A tryptophan on a loop between two strands is the landmark of this site on the target, a galectin. A 63-residue minibinder is modelled around it. Every structure and verdict on binding here is computed, and none has been measured.

Target sequence: MASRFVLVKADVHCSWSKAPPRYRVYVNDELFAERTWIWRDVYLEENLQITADVGDYVISFHLIKPHRAELRVENVRVDIGPGHIVNGSTLRITE

Starting binder: MNLSNEEYVKMQLEVYKRLQKIVPDVDKGGKKRLSILQLSEDIFLFRIEYRGEIFFIEYQRRR

Here is the predicted structure of the unmutated complex.
């Protein structure tokens, strides 16, 4: 059927002390992005510009080689498009 | 965003230099809130909130 555009936002926080860590974002089991956390003293509003059919998609964030680094993801939400978040991490695209 | 991590790093470094020109004391502390949207294949919009002000910086990647 027809794909829908959805803008998902998430508030991402990373603490680290040595080298800028990398993290990955998955939509279900597909790698959506891999990013390096290089700006200091930043709160990141991650924008996930997703095009997919009606359905449920688990969004996950993974810190790569987290030597004394921590990644926190909060407030996952739909900003634009036909969908909403279920159980904090699942994007349900509707219509 | 549709770009490699290497491109992502280059973009963030370049935009930070431009931010430093606009806000010379940005390195003196305080949290920034950063949001990056891809507006087109090669154009990315940075929205930076710092000390109650909002700055927009547009980045165009080279081909």
């Amino acid at each position: 059927m027809a794909s829908r555009f959805v803008l998902v936002k998430a508030d991402v926080h990373c603490s680290w002390s040595k080298a800028p860590p990398r993290y990955r974002v998955y939509v279900n089991d597909e790698l959506f992005a891999e990013r390096t956390w290089i700006w200091r003293d930043v709160y990141l509003e991650e924008n996930l510009q997703i095009t997919a059919d009606v359905g449920d998609y688990v969004i996950s964030f993974h810190l790569i080689k987290p030597h004394r680094a921590e990644l926190r993801v909060e407030n996952v939400r739909v900003d634009i498009g036909p969908g909403h978040i279920v159980n904090g991490s699942t994007l349900r695209i509707t219509e | 965003m549709n770009l490699s991590n290497e491109e992502y790093v280059k973009m963030q470094l370049e935009v930070y230099k431009r931010l430093q020109k606009i806000v010379p004391d940005v390195d003196k502390g305080g949290k920034k809130r950063l949001s990056i949207l891809q507006l087109s294949e090669d154009i990315f919009l940075f929205r930076i909130e710092y000390r109650g002000e909002i700055f927009f910086i547009e980045y165009q990647r080279r081909r």

That tryptophan is target W39. The binder surrounds it with Q12, V15, Y16 and L19 from its first helix, K32 and L34 from its first strand, and F46 and I48 from its second. The first strand also runs alongside target D41 to Q49, joined by backbone hydrogen bonds. Each trial makes substitutions in the parent, the best binder so far.

Trial 1 makes Q12→M, K32→Y and S35→Y. Q12 and K32 both touch target W39, while S35 hydrogen-bonds to target E45 and N47. The modelled interaction gets weaker. M12 keeps the old contacts, but the tyrosines give up the serine's hydrogen bonds, the lysine's packing and a backbone bond to target D41, which may explain the decline.

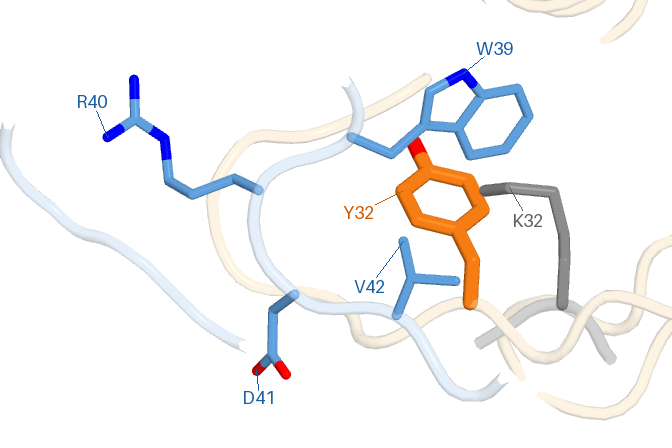
K32→Y, with the old side chain gray, the new one orange, and target W39, R40, D41 and V42 blue. Here and below, any dashes link polar atoms that lie close in one sampled model; the text follows the consensus of the predictions, so the two can differ.

Trial 2 changes the helix with Y8→E, L13→Q and L19→F, whose original residues rest on target R35, I38 and W39 respectively. This is a poorer predicted binder. All three contacts survive, and E8 bonds to the backbone of target T36 as binder N5 stops doing so. The two polar replacements may offer less nonpolar surface.

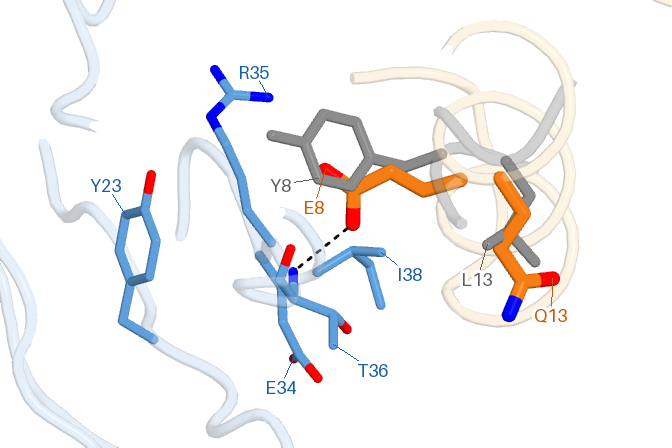
Y8→E and L13→Q near target R35, T36 and I38.

Trial 3 combines Y16→F and L19→F, both facing target W39, with I36→V, whose backbone bonds to target N47. The predicted interaction weakens. F16 and V36 keep their contacts, but F19 only grazes the tryptophan and binder F46 loses it, suggesting a looser fit around the ring.

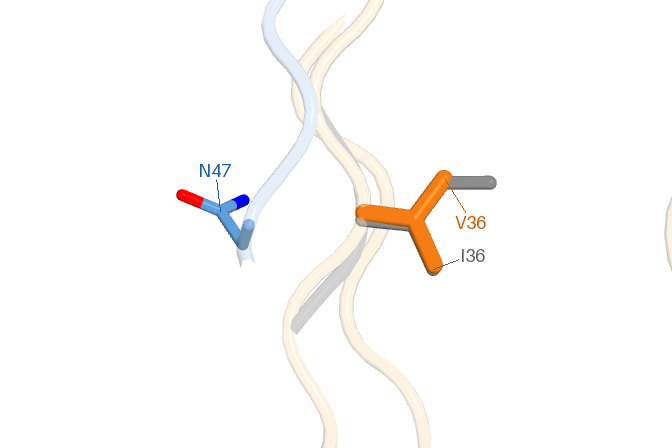
I36→V beside target N47.

Trial 4 brings V9→E, L37→A and F46→S. V9 lies against target T36 and I38, L37 against target L7 and N47, and F46 against target W39. The result is a poorer predicted binder. E9 adds a hydrogen bond to target T36, but neither small replacement holds a steady contact, so lost packing is a plausible cause.

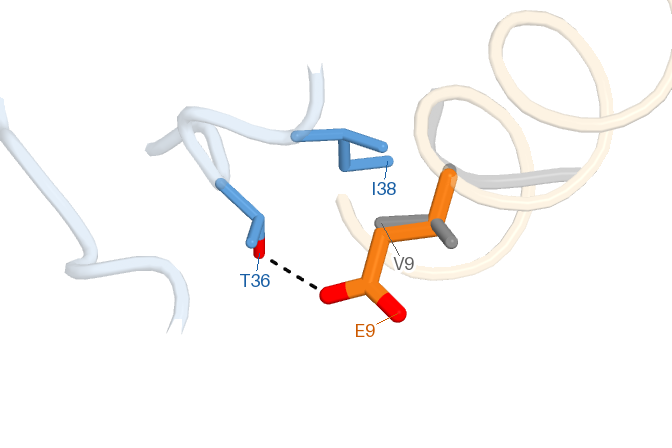
V9→E with target T36 and I38.

Trial 5 tries M1→F, Q12→M and L13→M. M1 touches target R35, Q12 target I38 and W39, and L13 target I38. Modelled binding is about the same. F1 and M12 retain their partners while M13 makes only faint contact, so these positions seem to allow some variety.

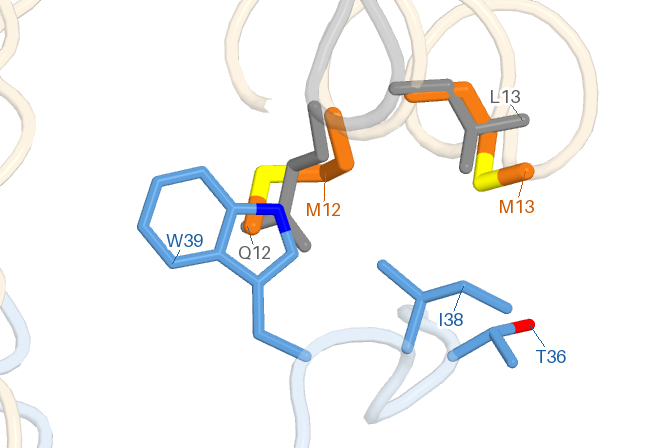
Q12→M and L13→M near target T36, I38 and W39.

Trial 6 makes Q12→H, R33→A and L37→F. Q12 sits on the target's tryptophan loop, R33 forms salt bridges with target D11 and E45, and L37 meets target L7 and N47. The modelled interaction gets far weaker. Both salt bridges vanish, F37 merely brushes target K9, and H12 hydrogen-bonds to target W39 without packing against it. Any of these could contribute.

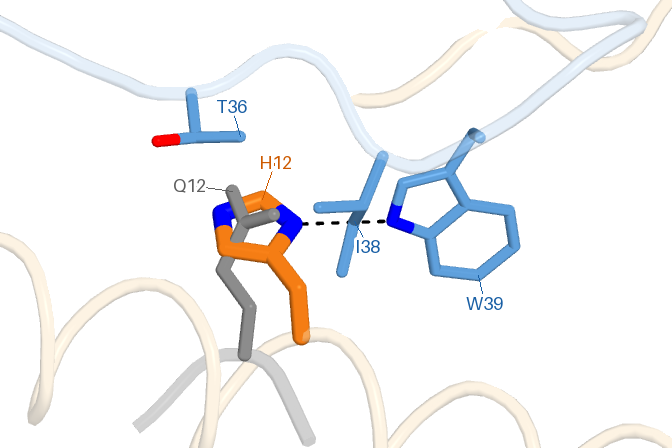
Q12→H beside target T36, I38 and W39.

Trial 7 introduces Q12→L, G30→K and L34→F. Q12 contacts target I38 and W39, G30 skims target D41 from a loop, and L34 nestles among target W39, V42 and L44. This is a better predicted binder, and it becomes the parent. L12 keeps the packing, K30 stays peripheral, and F34 packs only against target V42. Nearby, binder K31 gains a hydrogen bond to target H13, and binder K32 a salt bridge to target D41. Leucine may suit its greasy neighbours better than glutamine, though no substitution is tested alone.

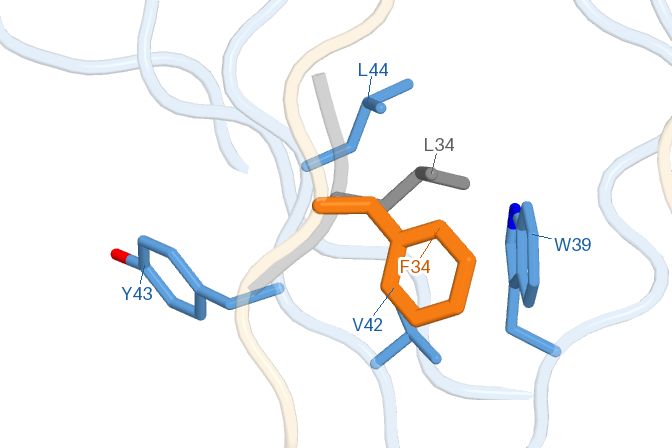
L34→F among target W39, V42, Y43 and L44.

Trial 8 applies N5→I, V9→I and F34→L. In this parent, N5 hydrogen-bonds to target T36, V9 touches target I38, and F34 touches target V42. The modelled interaction holds roughly steady. Both isoleucines pack more widely and L34 regains target W39 and L44, perhaps offsetting the loss of hydrogen bonds to target R35, T36 and H13.

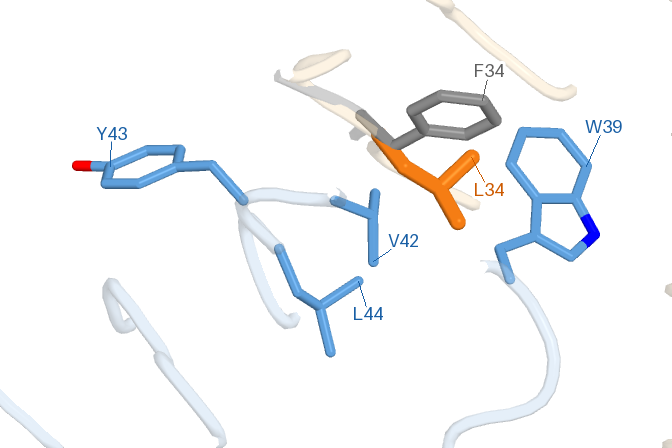
F34→L with target W39, V42, Y43 and L44.

Trial 9 makes N2→K, F34→I and L37→E. N2 has no steady partner, F34 meets target V42, and L37 lies against target L7, N47 and Q49. A far poorer predicted binder results. I34 packs much as leucine does, but K2 and E37 make no lasting contact, and binder Q38 loses its backbone bond to target Q49. A charge at position 37 may loosen that end of the strand.

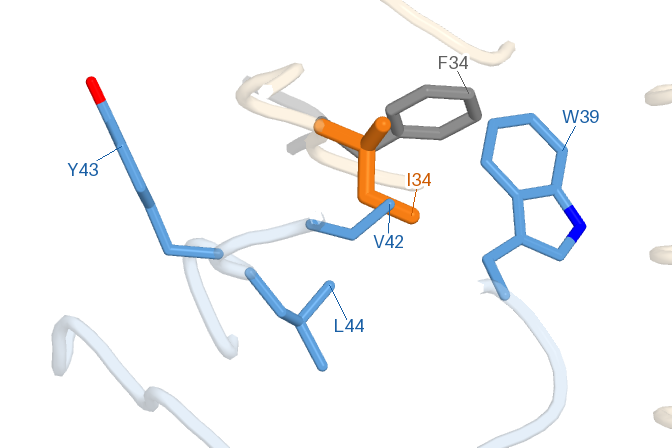
F34→I among target W39, V42, Y43 and L44.

Trial 10 combines Y16→L, R33→K and Q38→F. Y16 grazes target W39 and D41, R33 pairs with target D11 and E45, and Q38 makes its backbone bond to target Q49. The modelled interaction gets much weaker. Although L16 packs against the tryptophan, K33 bridges only to target E45 and F38 loses the backbone bond. The strand's polar anchors probably matter.

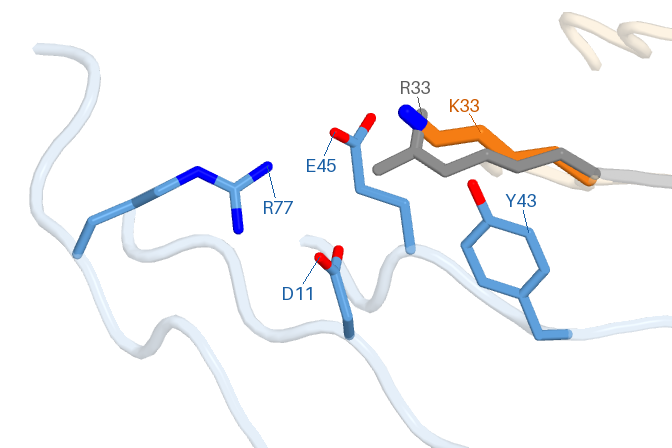
R33→K near target D11, Y43, E45 and R77.

Trial 11 joins F34→L, beside target V42, with E53→K and I54→T, third-strand positions without steady target contact. The modelled interaction gets stronger, making this the new parent. L34 again reaches target W39 and L44, and binder L12 gains a backbone bond to the tryptophan. K53 and T54 still have no steady partner. Leucine may fit better, but the same reversal brings no net gain in trial 8, so the credit is uncertain.

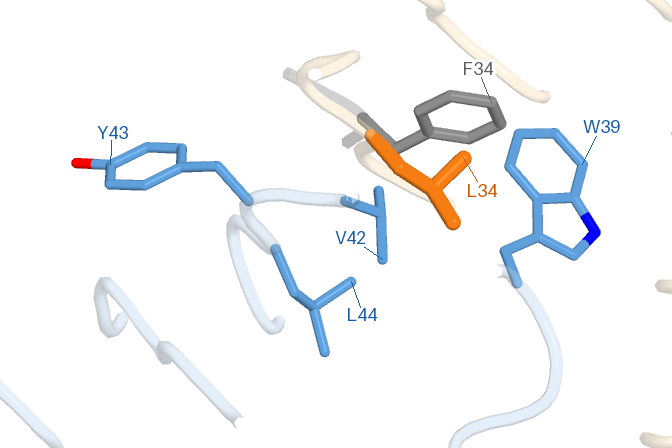
F34→L beside target W39, V42, Y43 and L44.

Trial 12 tries N5→L, Y16→F and L37→V. N5 hydrogen-bonds to target T36, Y16 rests on target W39, and L37 spans target L7 and N47. The variant is a poorer predicted binder. F16 keeps its contact, but V37 falls short of target L7, L5 cannot make asparagine's hydrogen bonds, and binder M1 and L3 lose their backbone bonds to target R35. Both ends of the interface appear less secure.

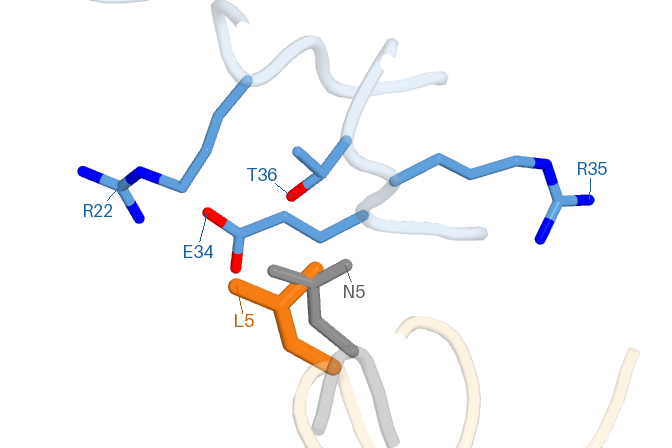
N5→L with target R22, E34, R35 and T36.

Trial 13 changes the first strand with L34→D, I36→S and L37→H. L34 sits among target W39, V42 and L44, while I36 and L37 both meet target N47. Predicted binding is far weaker, and the binder cannot be placed reliably. There are no new contacts to read, but burying aspartate among nonpolar side chains is likely to be costly.

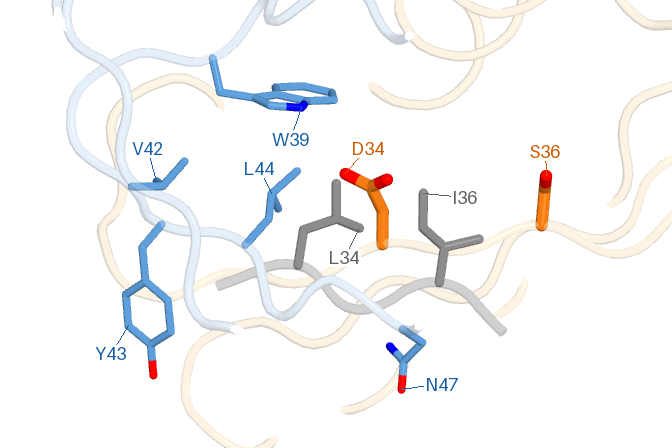
L34→D and I36→S with target W39, V42, L44 and N47.

Trial 14 makes K31→S, L34→Q and I48→K. K31 leans on target D41, and both L34 and I48 touch target W39. This is a much poorer predicted binder, with no dependable bound arrangement. Polar groups at positions 34 and 48 probably disrupt the hydrophobic cluster around the tryptophan, and possibly the binder's own fold.

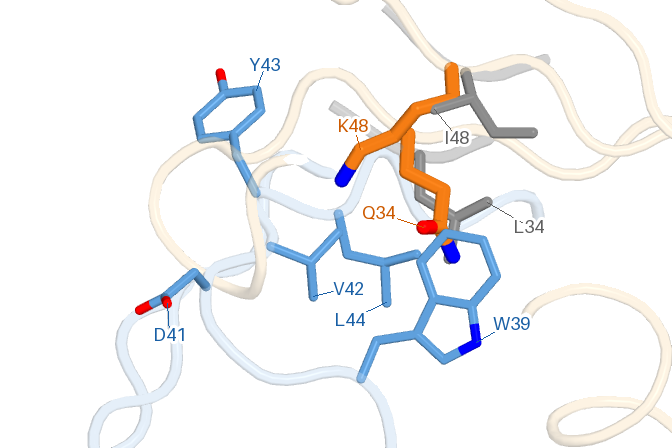
L34→Q and I48→K, laid onto the parent's pose, near target W39, V42 and L44.

Trial 15 brings K10→E, L12→Q and K32→M. K10 has no steady partner, L12 lies against target I38 and W39, and K32 pairs its backbone with target D41 and Y43. The modelled interaction gets weaker. E10 stays unengaged, Q12 keeps the packing and M32 adds some, but the binder's N-terminus loses contacts with target R35. A preference for leucine at position 12 would agree with trial 7, though the contacts do not settle it.

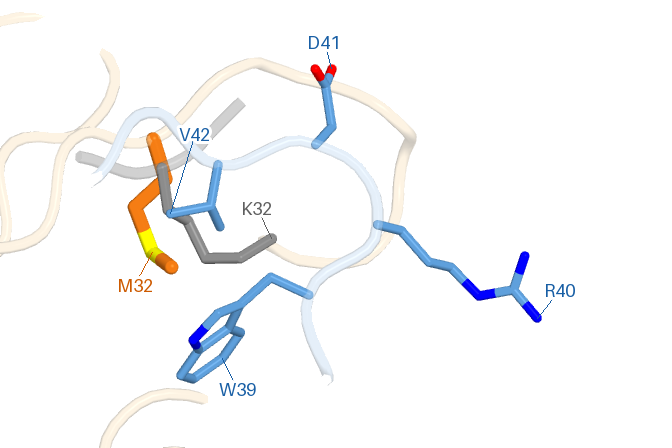
K32→M near target W39, R40, D41 and V42.

Trial 16 makes L12→E, Y16→W and F46→R. All three original residues touch target W39, F46 only lightly. The modelled interaction gets far weaker, and no trustworthy complex emerges. Two charges and a bulkier ring may be more than the tryptophan's nonpolar surroundings can accommodate.

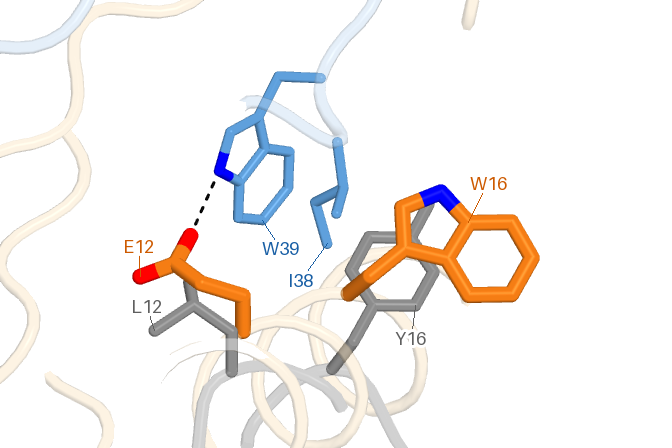
L12→E and Y16→W with target I38 and W39.

The best design comes from trial 11. It is a better predicted binder than the start, with a confidently modelled interface. It carries Q12→L, G30→K, E53→K and I54→T, while position 34 is back to leucine.

Final binder: MNLSNEEYVKMLLEVYKRLQKIVPDVDKGKKKRLSILQLSEDIFLFRIEYRGKTFFIEYQRRR

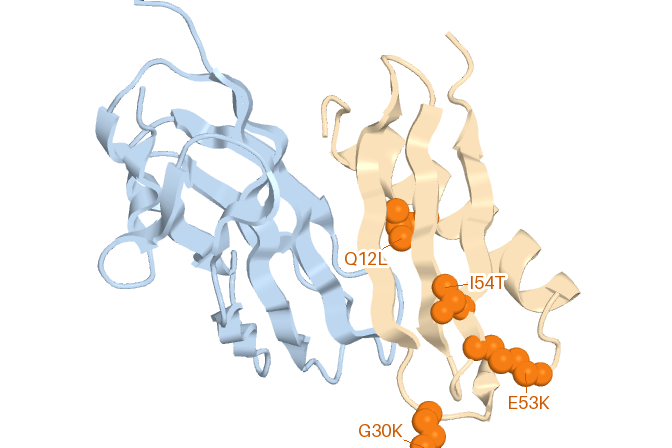
The final complex, with the target pale blue, the binder pale orange and side chains that differ from the start as orange spheres.

The predictions favor a binder that wraps target W39 in largely nonpolar side chains: leucine at binder positions 12 and 34, supported by V15, Y16, L19 and I48. They also favor a strand bonded along target D41 to Q49, with binder R33 forming a salt bridge to target E45, binder S35 hydrogen-bonding to target E45 and N47, and binder L37 reaching target L7. At binder position 5, asparagine supplies hydrogen bonds to target T36, although broader packing may compensate for their loss.

Because the substitutions come in groups, these individual preferences are inferences. The clearest things to avoid are charged or polar side chains at binder position 34, new charges around the tryptophan, and replacing binder R33 or L37, since every variant that does so is a poorer predicted binder.